Interviewer: The target is the copper chaperone PCu(A)C from Thermanaerothrix, and the binder is a nanobody.

Target sequence: MLTSSSSHDSHSMNPQAESTETTSTAVYMVIRNLGRTPDRLVEVSTDMAAKSEIHQTVRSGDMMQMQPISALEIPPQGEVRLEPGGYHIMLMGLRQSLRVGDSLILTLNFEKSGRVEVKVTVRQP

Starting nanobody: EVQLVESGGGLVKPGGSLRLSCAASGFSISDYGLAWFRQAPGKEREFVSAISFGGSTYYADSVKGRFTISRDNAKNSLYLQMNSLRAEDTAVYYCAARNILIDASITGNNFQYWGQGTLVTVSS

Predicted complex (target, then binder):
Amino acid sequence: MLTSSSSHDSHSMNPQAESTETTSTAVYMVIRNLGRTPDRLVEVSTDMAAKSEIHQTVRSGDMMQMQPISALEIPPQGEVRLEPGGYHIMLMGLRQSLRVGDSLILTLNFEKSGRVEVKVTVRQP
Amino acid sequence: EVQLVESGGGLVKPGGSLRLSCAASGFSISDYGLAWFRQAPGKEREFVSAISFGGSTYYADSVKGRFTISRDNAKNSLYLQMNSLRAEDTAVYYCAARNILIDASITGNNFQYWGQGTLVTVSS
């Protein structure tokens, strides 16, 4: 059986999940900190997935590898872009297939700002 | 007690202007980013504009060039100047104090401070 993986290169200002027929998918977004002190994204959850992790893509020689991280710092008056080839949220153990146009709710837990719910729209890779 | 109170809404013809105000009490806005959201009948609440504590501004594409956000920390107030108003700008406008903004619609429980809303109606 052939397996395939794909990554989406487009950059988007809105939170979006890639459509997939596998049990996992990546979520991308732009997180802005409007405040004067740093904050940290420390947890992500959704009812639509068994497990959610924050990942970063790192270069190791000629290869790109994804590594889970425990927290993502959002600098004061700055932003962090979650995008292909960089940081992203990985949803694993999806409860159902995601089709283009579907939406799901993520809960992002920030160390200082607390929980923020985000509607994520599924789009084609 | 923490409160945000919007004012300045009303009925205006297409092409007209309004200036919304949001007065904060019980906390200093100088510690927060501030934002405007709006909710049209039958629609989800959507992002309009935000301003960081340091004055950096952000706008939804639908309002860029027509709306201007500003803050006056000495008066503990947030403002939205709305020019070139269109029928699709009709909504209840809410101010909010929050430090984290994700450039997408936000649904469900938010633990940020919100005002009660002021109605803007754009109609001939």

Where do they meet?

Designer: With each chain numbered sequentially, CDR3 pairs with the target strand spanning M29 to N33 and reaches the target's hydrophobic F110, V116 and V118. CDR1 and CDR2 meet the target loop from L34 to R36, and CDR2 also touches target Q77. Every structure and effect on binding here comes from computation rather than experiment.

Interviewer: Each design is compared with the parent, the best so far. What happens with I100→M in CDR3, where isoleucine rests against target N33, F110 and S113?

Designer: It is predicted to bind worse. No reliable pose emerges, but flexible methionine may fill that space less snugly than branched isoleucine.

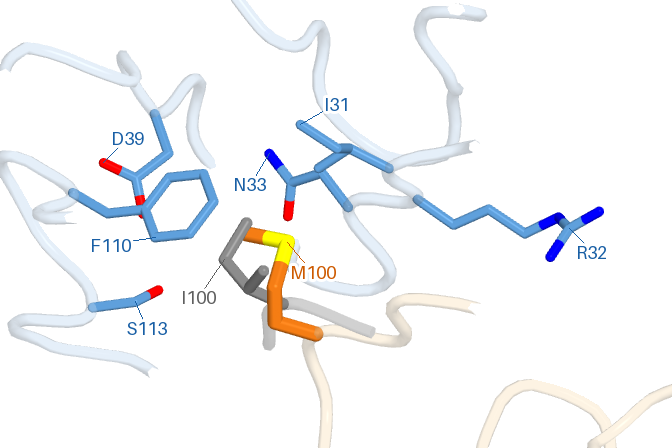
I100→M beside target N33, F110 and S113, with the old side chain gray, the new one orange and target residues blue. Dashes in these pictures mark polar contacts in a single prediction; the description keeps to bonds found in a majority of the models.

Interviewer: And I100→F, replacing the same contacts?

Designer: Predicted binding is far worse, and the placement is uncertain. The aromatic ring is probably too bulky, so hydrophobicity alone seems insufficient. I100 stays.

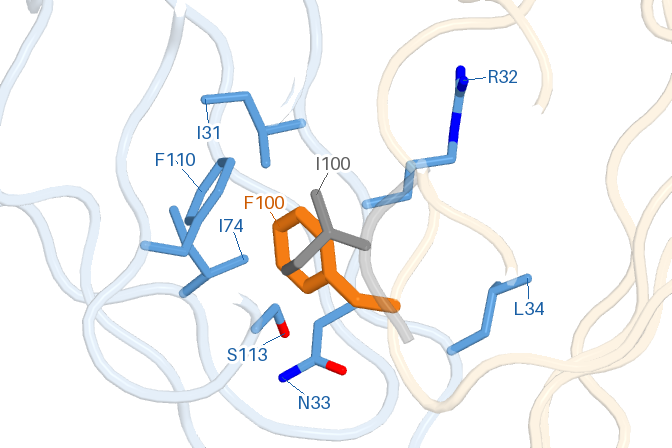
I100→F with target I31, N33, F110 and S113.

Interviewer: In CDR1, S30 hydrogen-bonds through its backbone to target R36. What about S30→D?

Designer: That design is expected to bind far worse, with no dependable pose. An acid near arginine sounds attractive, but the original bond doesn't use the side chain, and the contacts leave the loss unexplained.

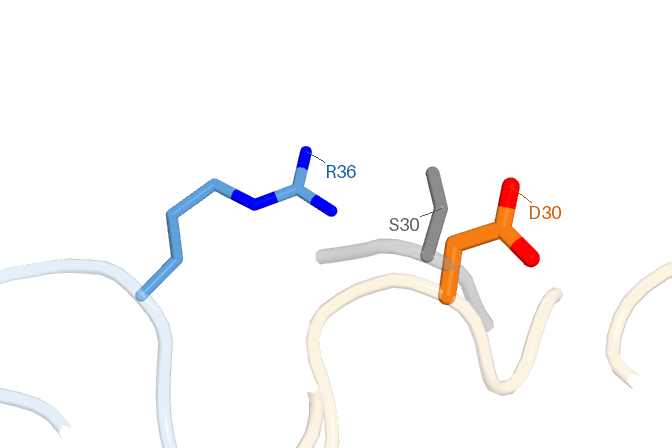
S30→D beside target R36.

Interviewer: G33, also in CDR1, only grazes target L34. How does G33→V fare?

Designer: Worse, in predicted binding. Its geometry is unresolved, though valine may need room or backbone angles that this position cannot offer.

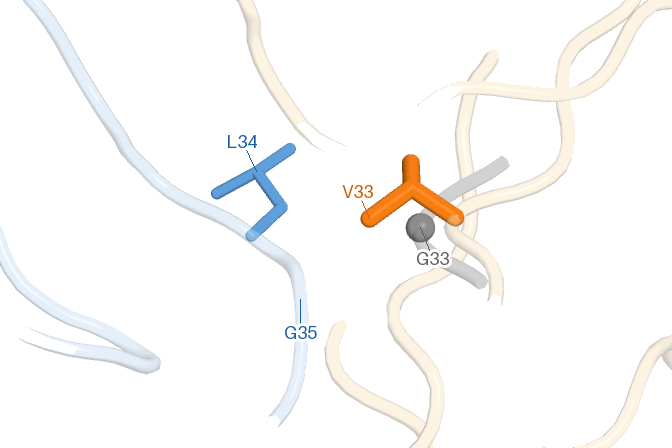
G33→V with target L34 and G35.

Interviewer: Take F53→Y/N99→P/G108→S. F53 and N99 both make backbone hydrogen bonds with target L34 and touch target G35. F53 also meets target R36 and Q77, while G108 has no steady partner.

Designer: The combination is predicted to bind far worse and cannot be placed reliably. It enlarges a CDR2 ring and restricts the CDR3 backbone, but no single edit can be blamed from this design.

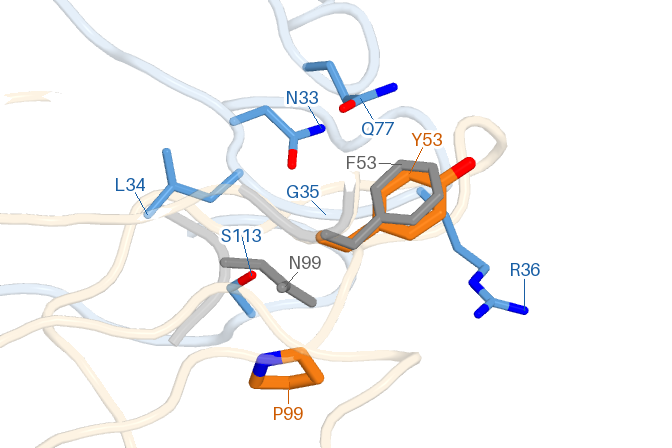
F53→Y/N99→P laid onto the parent's pose, near target L34, G35, R36 and Q77.

Interviewer: What if F53→T alone replaces that ring against target G35, R36 and Q77?

Designer: It is predicted to bind better and becomes the parent. Threonine keeps the backbone pairing with target L34 and the contact with G35, adding hydrogen bonds to the target's L34 backbone and Q77. A compact hydroxyl-bearing side chain seems to suit this polar edge.

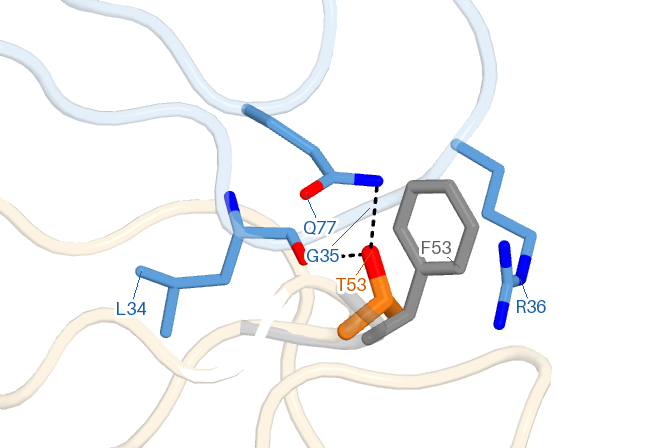
F53→T with target L34, G35, R36 and Q77.

Interviewer: With T53 now bonded to target L34 and Q77, what does T53→N do?

Designer: Modelled binding gets far worse, without a trustworthy pose. Asparagine is polar too, so the exact reach and shape of threonine probably matter.

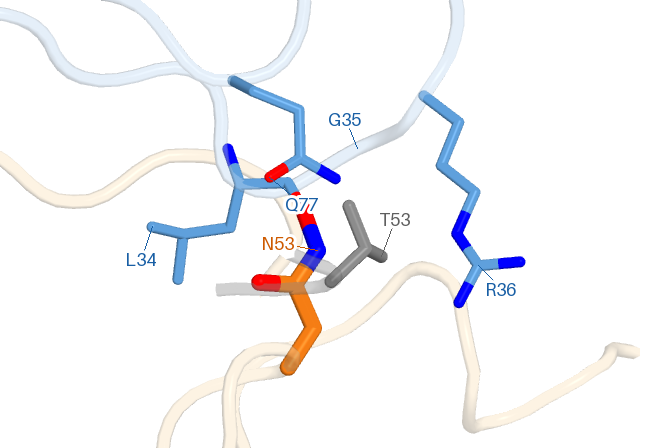
T53→N with target L34, G35, R36 and Q77.

Interviewer: A50 in CDR2 just brushes target L34. And A50→V?

Designer: It is predicted to bind far worse. No clear pose shows why, but the extra methyl groups might crowd neighbouring binder residues.

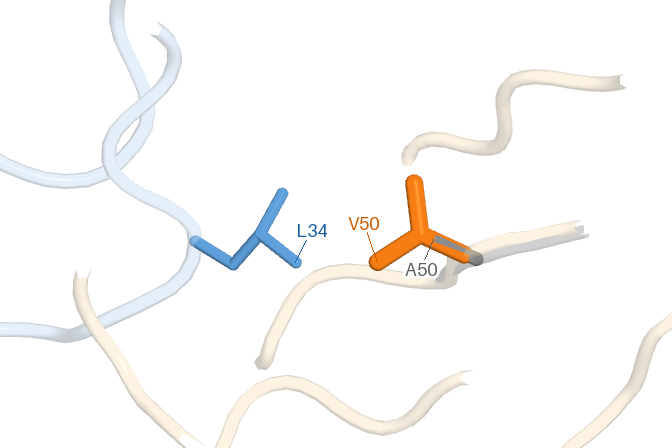
A50→V laid onto the parent's pose, near target L34.

Interviewer: What about F111→N in CDR3, where the ring has no consistent target contact?

Designer: Predicted binding is better, and the edit is carried forward. N111 settles against target S113, while binder D103 gains packing with target M29 and a hydrogen bond to the backbone of target V30. Removing the ring may let the loop seat more closely.

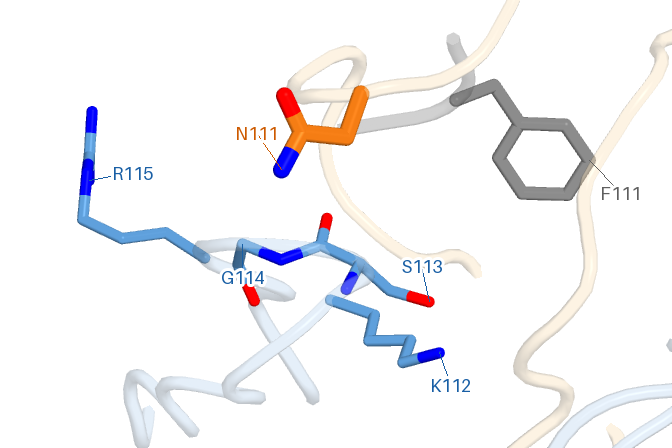
F111→N near target K112, S113, G114 and R115, with the old binder laid onto the new pose.

Interviewer: I102 sits among target M29, I31, F110 and V118. How does I102→Y do?

Designer: Far worse binding is predicted, and its pose is unsettled. That hydrophobic patch likely has trouble accommodating a longer side chain with a polar tip.

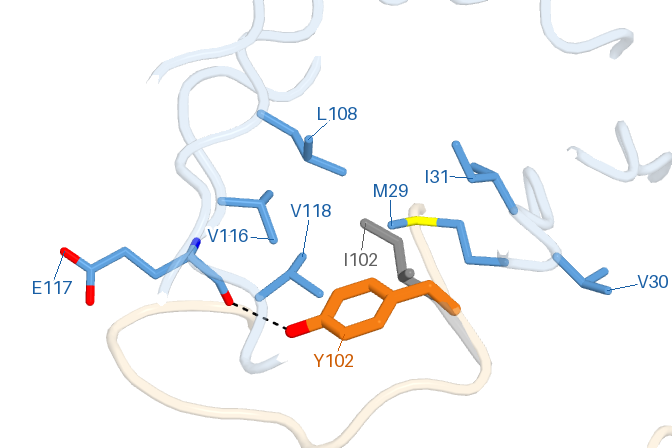
I102→Y with target M29, I31, L108 and V118.

Interviewer: Consider R98→F/A104→G/S105→G. R98 skims target L34, S105 skims target K119, and A104 has no stable contact.

Designer: Together they are predicted to bind better, giving a new parent. F98 still only skims target L34, G105 grazes target V118, and the G104 backbone bonds to target N14. Binder I102 gains target P15, while binder D103 trades its recently added contacts for target S12 and M13. The glycines may ease a turn in CDR3, though no edit is isolated.

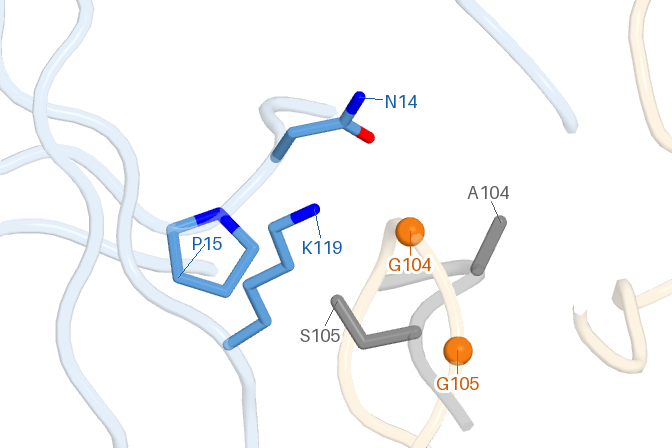
A104→G/S105→G with target N14, P15 and K119.

Interviewer: I106 leans on target V116. What comes of I106→M?

Designer: Predicted binding is about the same, so I106 stays. Methionine hardly reaches target E117, and hydrogen bonds to target M13, N14 and E117 give way to contacts elsewhere with target D9, R32 and K119. These shifts may cancel out.

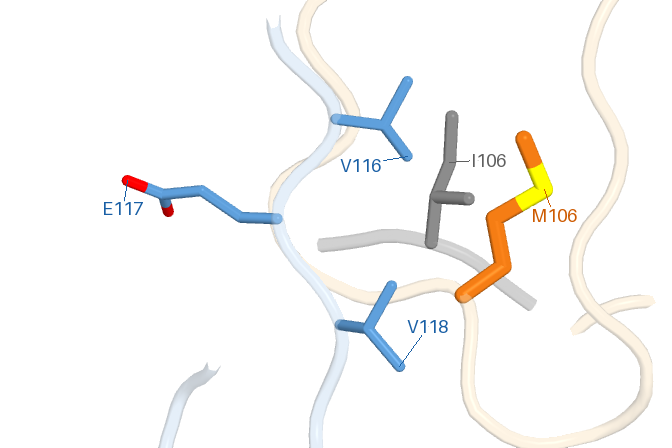
I106→M with target V116, E117 and V118.

Interviewer: And N99→P by itself, where asparagine pairs with the backbone of target L34 and touches G35?

Designer: This is expected to bind far worse. The backbone bond survives, but proline lies against target S113 instead of G35, and binder I100 loses target V116. The rigid ring may distort the start of the paired strand.

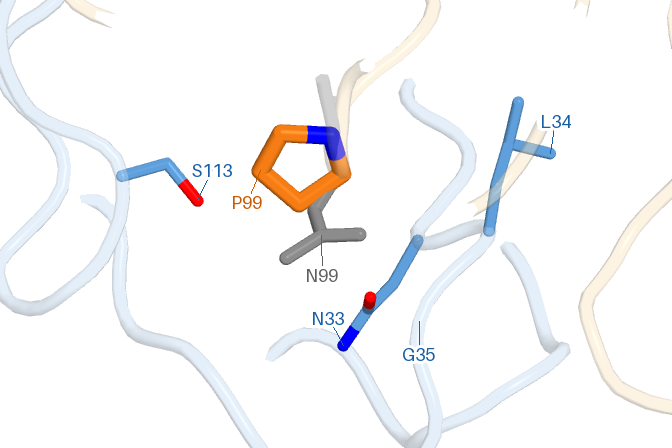
N99→P with target N33, L34, G35 and S113.

Interviewer: Q112 in CDR3 makes no lasting target contact. What does Q112→G do?

Designer: The design is predicted to bind better and takes over as parent. Glycine makes no steady contact either, and binder G104 loses its bond to target N14, so the contacts don't explain the gain.

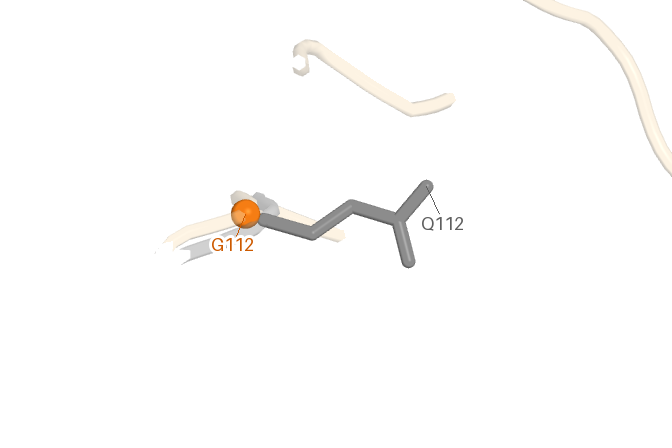
Q112→G, with no target residue close enough to be drawn.

Interviewer: In CDR2, Y58 lies against target R32 and L34. How about Y58→I?

Designer: Modelled binding is essentially unchanged, and the parent stands. Isoleucine keeps target R32 but not L34, and binder D103 loses target S12. The aromatic ring appears dispensable.

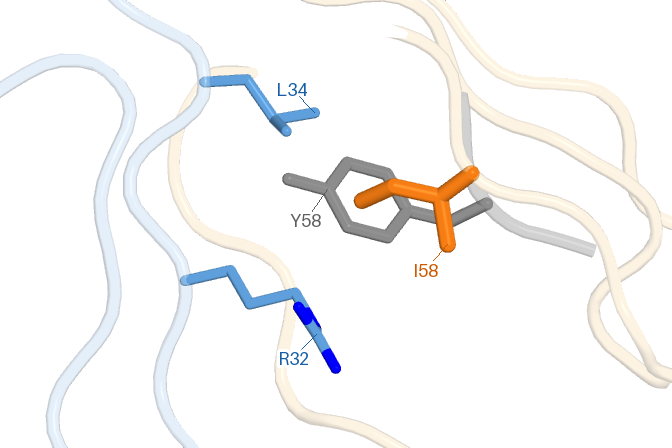
Y58→I with target R32 and L34.

Interviewer: What of T53→D? Here threonine hydrogen-bonds to target L34 and Q77 and touches G35 and R36.

Designer: It is predicted to bind worse. Aspartate keeps the backbone pairing and gains a salt bridge with target R36, but loses threonine's other hydrogen bonds. Contacts with target S12 and V116 also disappear. The charge pair apparently doesn't repay those losses.

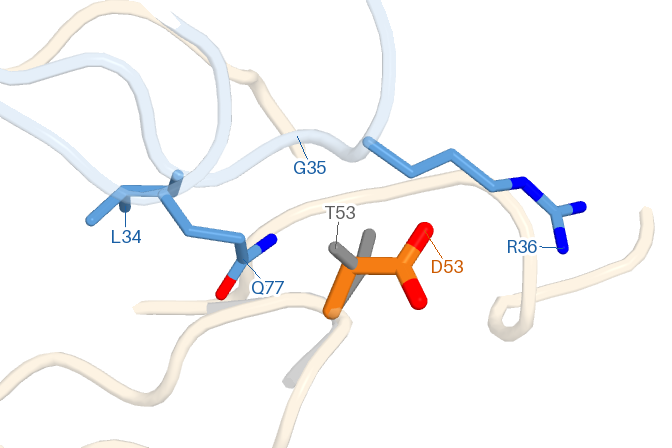
T53→D with target L34, G35, R36 and Q77.

Interviewer: And S30→D/I102→R/N110→T? S30 bonds to target R36, I102 nestles among target M29, I31, L108 and V118, and N110 pairs with the backbone of target R115.

Designer: Predicted binding is worse. D30 keeps its backbone bond, and T110 adds a hydrogen bond to target R115. R102 reaches the backbone of target K119 but gives up I31 and L108, while binder D103 loses a salt bridge with target R32. Charge in the hydrophobic patch is a plausible cost, but the edits aren't separated, and S30→D alone fares poorly in an earlier parent.

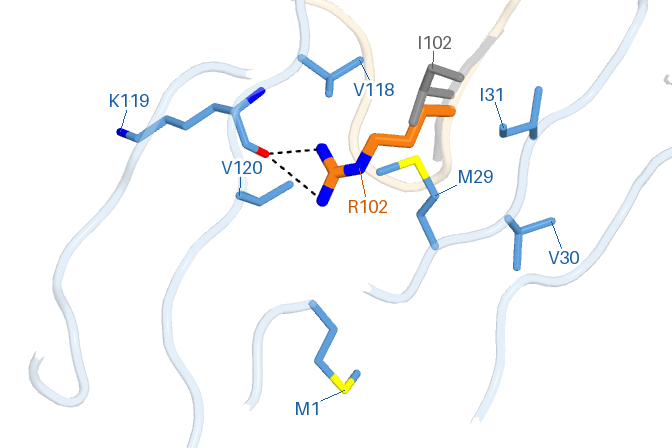
I102→R with target M29, I31, V118 and K119.

Interviewer: Which design ranks highest overall?

Designer: The one carrying F53→T/R98→F/A104→G/S105→G/F111→N/Q112→G. It is predicted to bind far better than the start, with a confidently modelled interface.

Its sequence: EVQLVESGGGLVKPGGSLRLSCAASGFSISDYGLAWFRQAPGKEREFVSAISTGGSTYYADSVKGRFTISRDNAKNSLYLQMNSLRAEDTAVYYCAAFNILIDGGITGNNNGYWGQGTLVTVSS

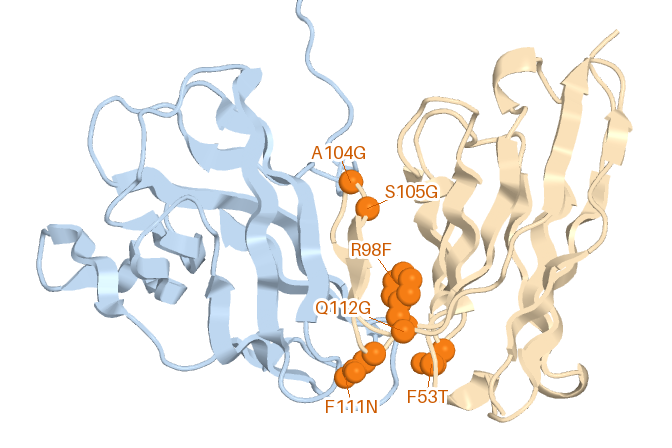
The whole final complex, with the target pale blue, the binder pale orange and side chains that differ from the start as orange spheres.

Interviewer: So what does this target want from a binder?

Designer: The predictions favor a CDR3 that pairs its backbone with two stretches of the target. Binder N99, L101 and D103 meet target L34, R32 and V30, while binder T107, G108 and N110 meet target E117 and R115. Branched hydrophobic isoleucines suit binder positions 100 and 102, and D103 supplies a salt bridge to target R32.

Elsewhere on the binder, they favor threonine at 53 for the target's polar loop edge, asparagine over phenylalanine at 111, glycine at 112, and F98, G104 and G105 as a group. Position 58 tolerates isoleucine, and 106 tolerates methionine. They disfavor aromatic rings at 100 and 102, methionine at 100, proline at 99, valine at the small positions 33 and 50, and asparagine at 53. Aspartate at 30 or 53 is disfavored too, however inviting target R36 looks.